# Reshaping a nanobody against an endonuclease domain-containing protein

The binder covers a surface of strands, flanking helices and the C-terminal tail on an endonuclease domain-containing protein from Geodermatophilaceae. Every structure here is a computed model, and every binding outcome is a prediction drawn from such models.

Target: MRLLLHRSDLPTPTAQHRVLDARGRFVAIVDFAWPERRIALEYDGRWHGEPGQFAKDRARLNRLTAAGWRVLFVTAEDMRDPALLLRRIAAALAW

Starting nanobody: QVQLVESGGGLVQAGDSLRLSCAASGRTDSLQDMGWFRQAPGKERERVASIMLLAGIADYADSVKGRFTISRDNAKRTLYLQMNTLKPEDTAVYYCAAWDYRFQLYWGQGTQVTVSS

Structure prediction before any mutation:
């Protein structure tokens, strides 16, 4: 994941970013972030491609979204088509 | 898979109000964001307003702040855009869009809004 993002034309993300809420309290550490856009990217190979399993930690996801962050869950299946994955990330950054 | 259908567009005069609706069907519980985009002839599609579905946090383009309000009903299958104090520069095709947790984008077919002076 890190190497794919580094070699892309996308803006460089911050790895292992500490997300804080508006009051400066800790929310989560996310795998990759574009903090200026409040977009997080989470690699979750444990979910094995089933979309409904991405929200397993509802409390953590709720804290991230309450802090104004959008979250992408990337699966192992998504990594099989890296060009499509990069296009989806680019679209999200342009949102 | 998610299907989005817009309605509520039309021809109005400057200063009028319109309310756009977007009916969502299919796997809507996989959605993270919904929003409204617009495209005027010869221009790029631009974001008008968006809402984070779980948190209820809305965001607006500067050109519509204070005039437009995005909302979703209690059933959370219909997205609304209340457009007040319409101006000729608001003339565009308005698209409903949705974004899931895999960054897959879904688009409606659009509804025309025309504001005459």

Numbering is sequential along each chain, with no antibody scheme. Replacements are always in the binder, and the residues they touch are the target's. Each step is compared with the baseline, the best design so far.

1. Q to Y at position 32 replaces a CDR1 residue that rests on R70 and V71 and hydrogen-bonds to the V71 backbone. Is there any binding penalty? None; the prediction is a large bonus, and this becomes the baseline. Tyrosine keeps those contacts, while the binder's D33 gains a hydrogen bond to W95 and its M52 shifts from T65 to R70. The ring may seat the neighbouring loops better.

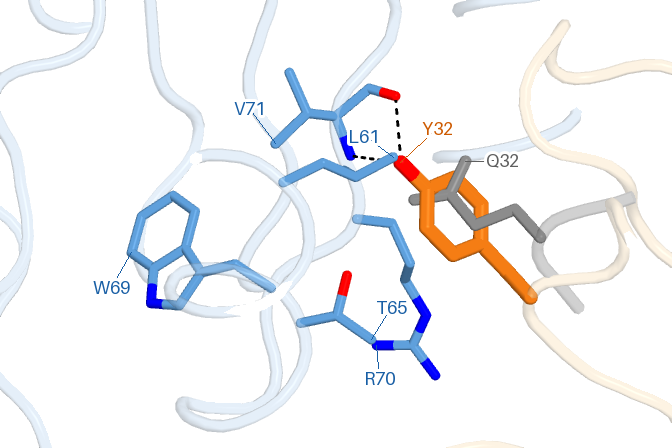
Q to Y at position 32 near R70 and V71, with the old side chain gray, the new one orange and target residues blue. Dashes in these pictures mark polar contacts in a single prediction; the text goes by what most predictions agree on, which may be fewer bonds.

2. Does affinity rise or fall with D to Y at position 29, D to Q at 33, A to P at 98 and L to N at 105? D29 has no lasting contact, D33 pairs with R70 and bonds to W95, A98 grazes W95, and L105 leans on it. Predicted affinity falls sharply, and the model cannot place the binder reliably. Removing the charge facing R70 is one plausible cause.

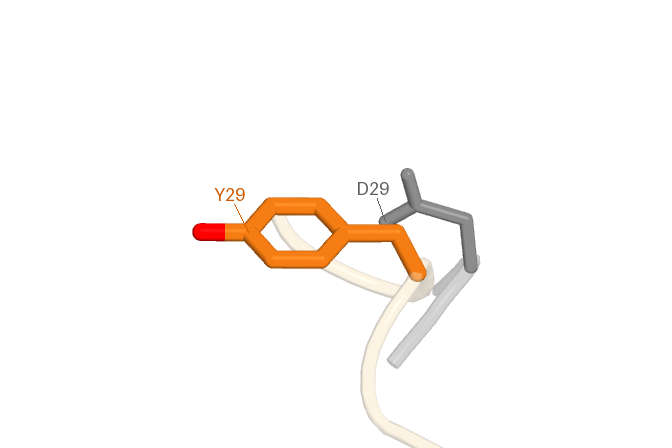
D to Y at position 29, laid onto the earlier pose, with no target residue close enough to draw.

3. Next come D to Y at position 33, M to F at 34, S to L at 50 and F to V at 103. The first three old residues meet W95, D33 also pairs with R70, and F103 lies against I39, R70, V71, L72, R88 and A92. What is the impact on binding? Most likely very negative, with no dependable pose. Valine may be too small for that largely nonpolar patch, though the blame cannot be divided.

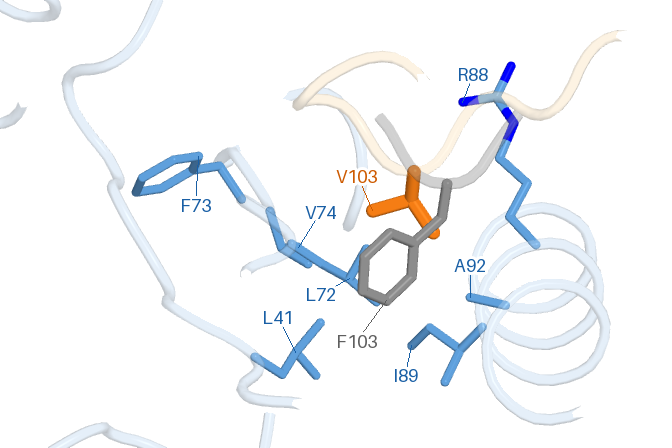
F to V at position 103, with the target's L72, R88, I89 and A92.

4. Should one avoid combining D to E at position 29, G to T at 35, L to K at 54 and R to Y at 102? D29 has no stable partner, G35 skims W95, L54 touches T65, and R102 bonds to D78 and the F73 backbone. Yes, predicted binding drops steeply, and the pose is uncertain. Tyrosine cannot reproduce the salt bridge to D78, which may contribute.

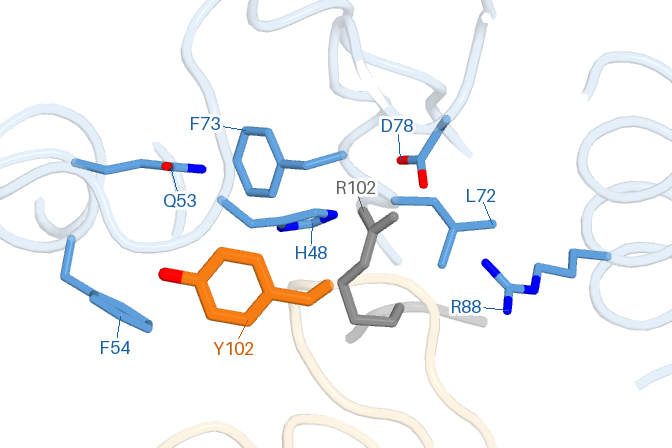
R to Y at position 102, with the target's F73, D78 and R88.

5. Is D to E at position 29, with S to I at 50 and Y to W at 101, an upgrade or a downgrade? D29 sits clear of the target, S50 touches W95, and Y101 only brushes L61, V71 and L72. A large downgrade, by prediction. I50 still meets W95 and W101 settles on L61, but the binder's R102 loses the F73 backbone and its F103 loses I39 and R70. The added bulk may displace CDR3.

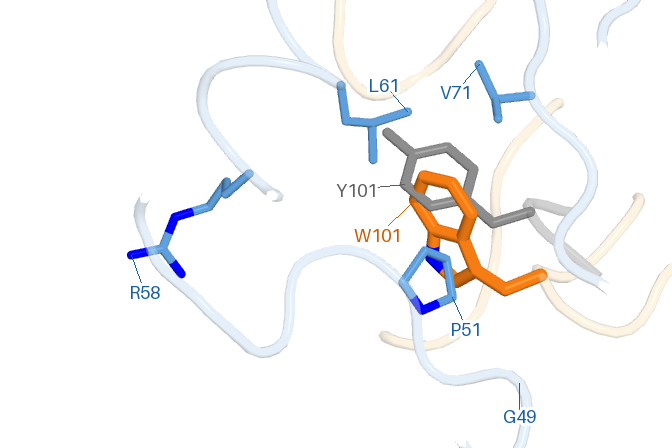
Y to W at position 101, with the target's R58, L61 and V71.

6. Will L to D at position 54, W to M at 99 and L to E at 105 let the binder engage more strongly? L54 rests on T65, W99 on I39, R70, A92 and W95, and L105 on W95. Yes, the model expects stronger binding, and all three enter the baseline. D54 hardly reaches T65, M99 keeps A92 and W95, and E105 touches A91 and hydrogen-bonds to W95. A flexible methionine and a polar partner may suit the target's tail, but no replacement is tested alone.

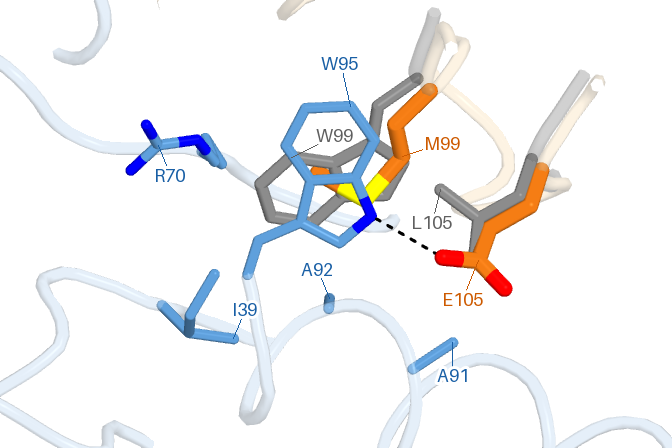
W to M at position 99 and L to E at 105, with the target's A91, A92 and W95.

7. Is there a penalty for G to Y at position 35, S to Y at 50 and F to L at 103? G35 and S50 are small neighbours of W95, and F103 covers the patch around L72. Yes, a heavy predicted penalty, with no trustworthy pose. The new rings could crowd W95, while leucine offers less surface than phenylalanine.

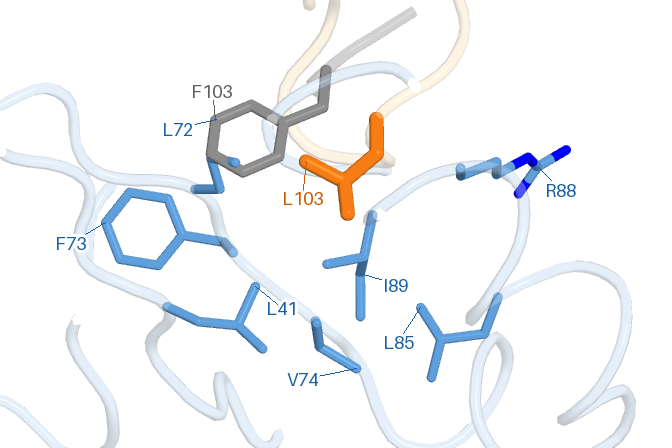
F to L at position 103, with the target's L72, R88 and I89.

8. Is affinity gained or lost with S to G at position 30, Y to D at 32, S to R at 50 and Y to F at 101? S30 makes no regular contact, Y32 holds R70 and V71, S50 meets W95, and Y101 skims V71 and L72. The prediction is a gain, and all four carry forward. D32 lies against R70 and hydrogen-bonds to it through its own backbone, R50 rests on W95, and G30 and F101 contribute little contact. The binder's D54 now forms a salt bridge with R70, so surrounding that arginine with acids may be what helps.

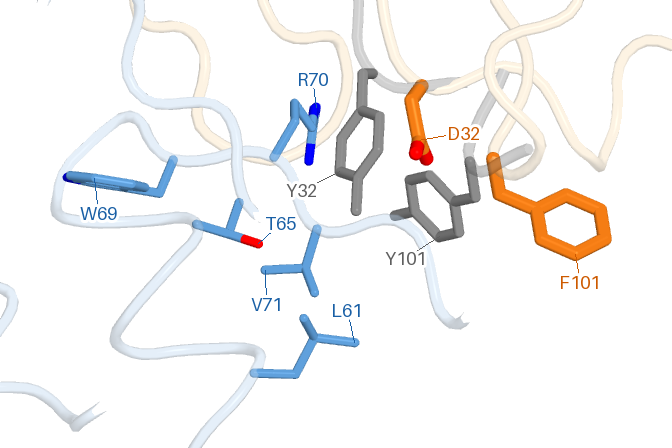
Y to D at position 32 and Y to F at 101, with the target's L61, R70 and V71.

9. What is the effect of L to Y at position 53, D to T at 54 and R to E at 102? L53 grazes R70, D54 pairs with it, and R102 bonds to D78 and F73 while sitting near the like-charged R88. Negative, most likely. Y53 finds no steady partner, T54 touches T65 and A66, and E102 pairs with R88. That new salt bridge apparently does not repay those lost to R70 and D78.

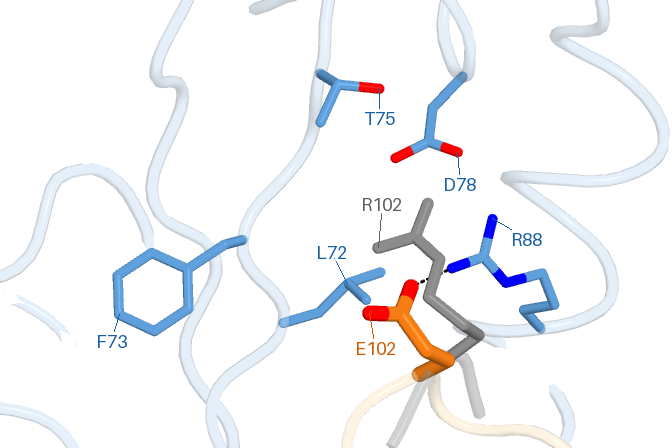
R to E at position 102, with the target's F73, D78 and R88.

10. Are G to R at position 35, D to S at 54 and F to L at 101 best avoided? G35 barely reaches W95, D54 pairs with R70, and F101 brushes L72. As a set, yes: computed binding drops a long way. R35 bonds to the W95 backbone, S54 touches T65, and L101 stays peripheral. The binder's D32 and position 54 both let go of R70, which probably outweighs the gain.

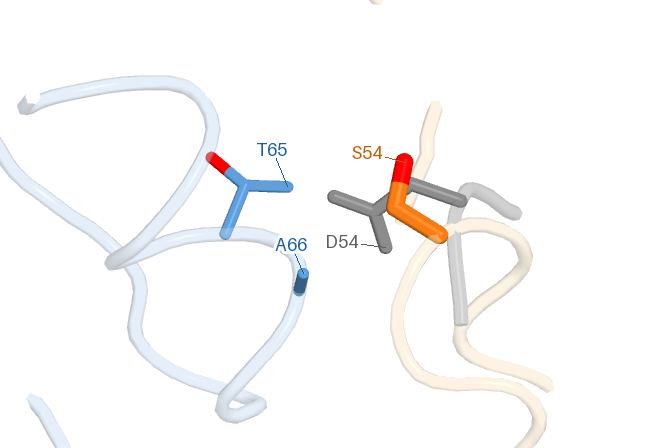
D to S at position 54 near T65 and A66, with the old binder laid onto the new pose.

11. F to P at position 103 replaces the ring spanning I39, R70, V71, L72, R88 and A92. Is it an upgrade or a downgrade? A severe predicted downgrade. Proline keeps L72, R88 and A92 but misses the rest, and the binder's D32, M52 and D54 lose interactions with R70. Its F101 gains F73, yet this lone replacement suggests that the ring at 103 positions much of the interface.

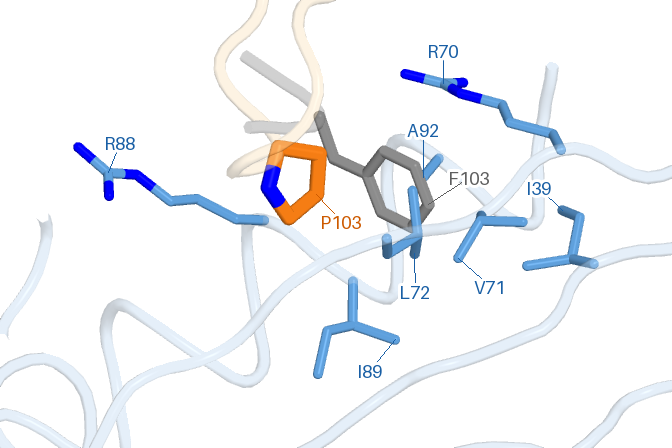
F to P at position 103, with the target's I39, V71, L72, R88 and A92.

12. Does the binder hold more tightly with M to S at position 34, G to E at 35, F to G at 101 and F to W at 103? M34 and G35 skim W95, F101 skims L72, and F103 fills its broad patch. No, it is expected to hold far less tightly, and no convincing pose emerges. Tryptophan may be too large there, or glycine may loosen CDR3.

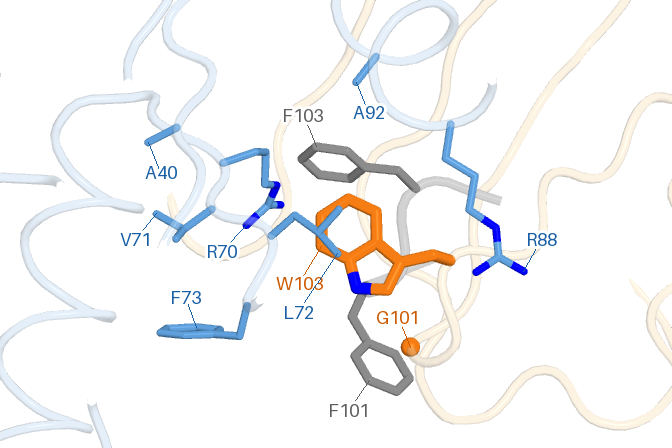
F to W at position 103 and F to G at 101, laid onto the earlier pose near V71, L72 and R88.

13. Is there a cost to D to W at position 54, A to N at 55, A to M at 97 and R to G at 102? D54 pairs with R70, A55 grazes T65, A97 touches W95, and R102 bonds to D78 and F73. Yes, a large predicted cost, and the binder's placement is unresolved. Removing the charged partners of both R70 and D78 is a reasonable suspect.

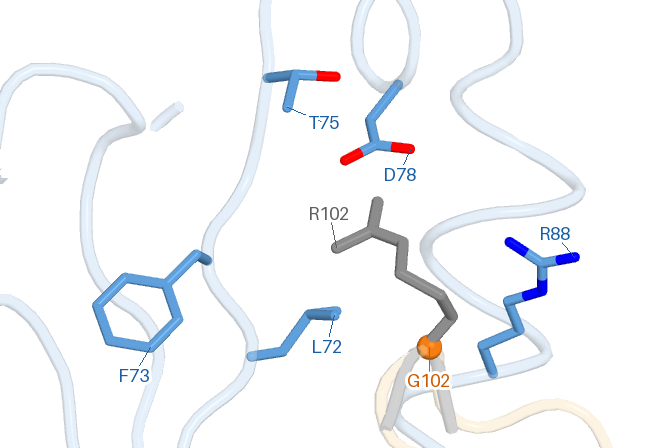
R to G at position 102, laid onto the earlier pose near F73, D78 and R88.

14. Does R to F at position 50, where arginine lies against W95, gain or lose affinity? It loses affinity in the model. Phenylalanine keeps W95 and adds R70, so the contacts do not explain the result. Arginine may offer the tryptophan ring a cation–π attraction that an uncharged side chain cannot.

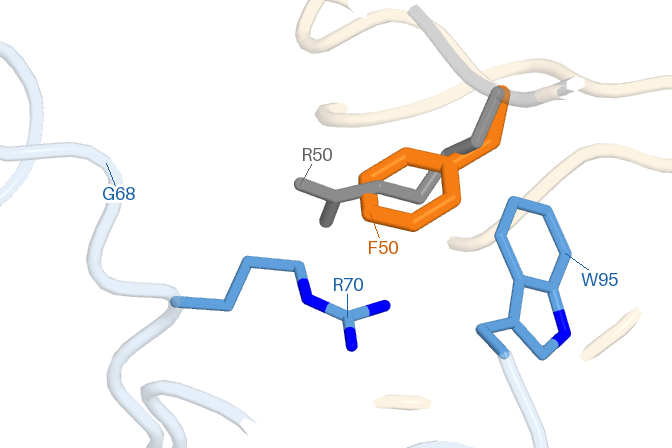
R to F at position 50, with the target's G68, R70 and W95.

15. How do M to S at position 52, I to W at 57 and F to V at 101 affect binding? M52 covers T65, G68 and R70, I57 skims T65, A66 and G68, and F101 brushes L72. Negatively, most likely. S52 hydrogen-bonds to R70, W57 finds no lasting contact, and V101 remains marginal. The new bond may not make up for the surface methionine covered.

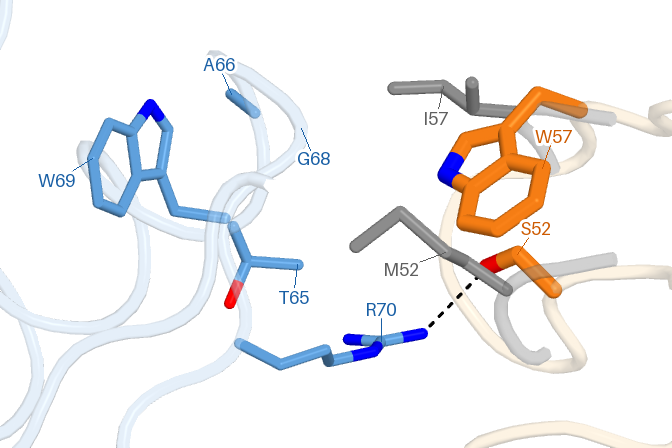
M to S at position 52 and I to W at 57, with the target's T65, G68 and R70.

16. Should D to Q at position 32, A to S at 55, F to L at 103 and E to Q at 105 be avoided together? D32 holds R70, A55 grazes T65, F103 spans its patch, and E105 meets A91 and W95. Yes, modelled binding falls greatly. Q32 bonds to the V71 backbone, Q105 bonds to A91 and W95, and S55 changes little. However, L103 retains only L72 and R88, and the binder's D54 loses its salt bridge, losses that probably dominate.

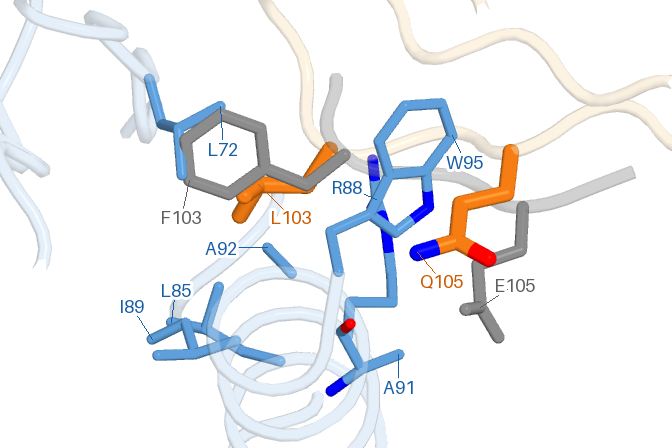
F to L at position 103 and E to Q at 105, with the target's L72, R88, A91 and W95.

17. Is F to Q at position 103, on the patch around V71, L72 and A92, an upgrade or a downgrade? A downgrade, as predicted by the model. Glutamine touches L72 and hydrogen-bonds to R88 but gives up I39, R70, V71 and A92. The bond may soften the loss without replacing the ring's nonpolar coverage.

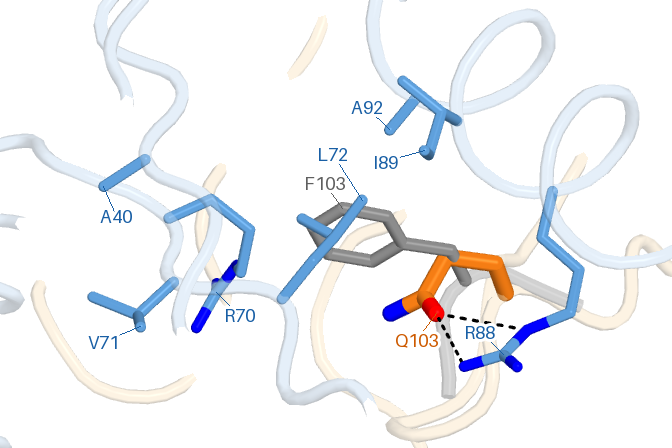
F to Q at position 103, with the target's V71, L72, R88 and A92.

18. Will D to Y at position 33, A to V at 55, I to M at 57 and F to Y at 101 strengthen engagement? D33 pairs with R70 and touches W95, A55 and I57 skim the area around T65, and F101 brushes L72. No, predicted engagement is much weaker. M57 reaches G68, V55 and Y101 stay marginal, and Y33 keeps its neighbours but loses the salt bridge. The binder's D32 pairs with R70 instead, but its F103 loses V71, so the rearrangement may fit less well.

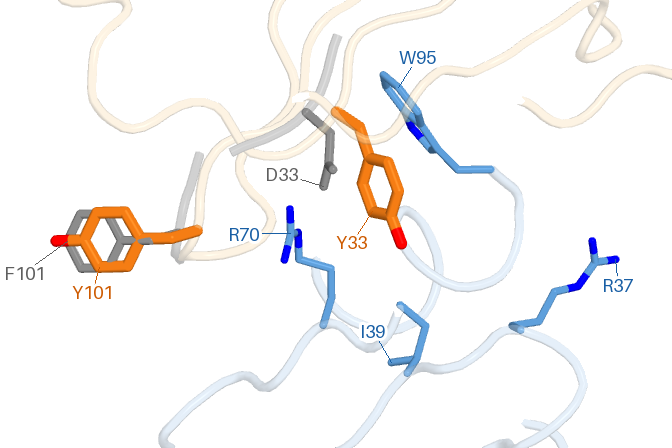
D to Y at position 33 and F to Y at 101, with the target's I39, R70 and W95.

The best design overall comes from step 8, includes the replacements at 54, 99 and 105 from step 6, and is predicted to bind far better than the start.

Final nanobody: QVQLVESGGGLVQAGDSLRLSCAASGRTDGLDDMGWFRQAPGKERERVARIMLDAGIADYADSVKGRFTISRDNAKRTLYLQMNTLKPEDTAVYYCAAMDFRFQEYWGQGTQVTVSS

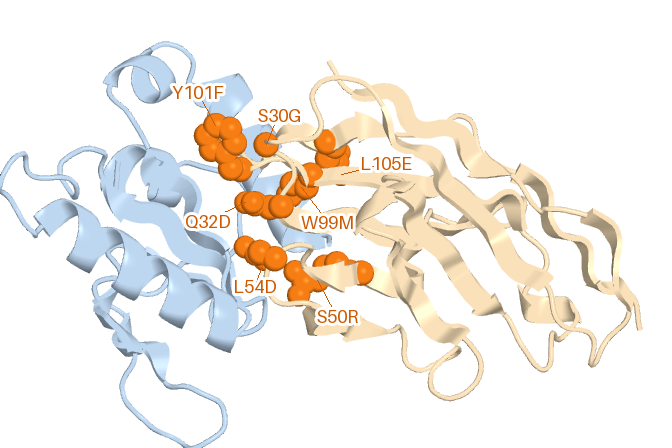
The final complex, with the target pale blue, the binder pale orange and side chains that differ from the start as orange spheres.

What does this target want from a binder? The predictions favor phenylalanine at binder position 103, covering the target's I39, V71, L72 and A92 along with R70 and R88. They favor acids around the target's R70, with the binder's D33 and D54 forming salt bridges and its D32 and M52 alongside. The target's W95 is best accommodated by the binder's R50, M99 and E105, and its D78 by the binder's R102. Apart from the preferences at 50 and 103, these lessons rest on grouped replacements and are less certain.

The predictions argue against smaller or polar residues at 103 and against phenylalanine in place of the binder's R50. More tentatively, they discourage enlarging the binder's G35 or removing the charges at 33, 54 and 102, even when the substitute makes a new contact.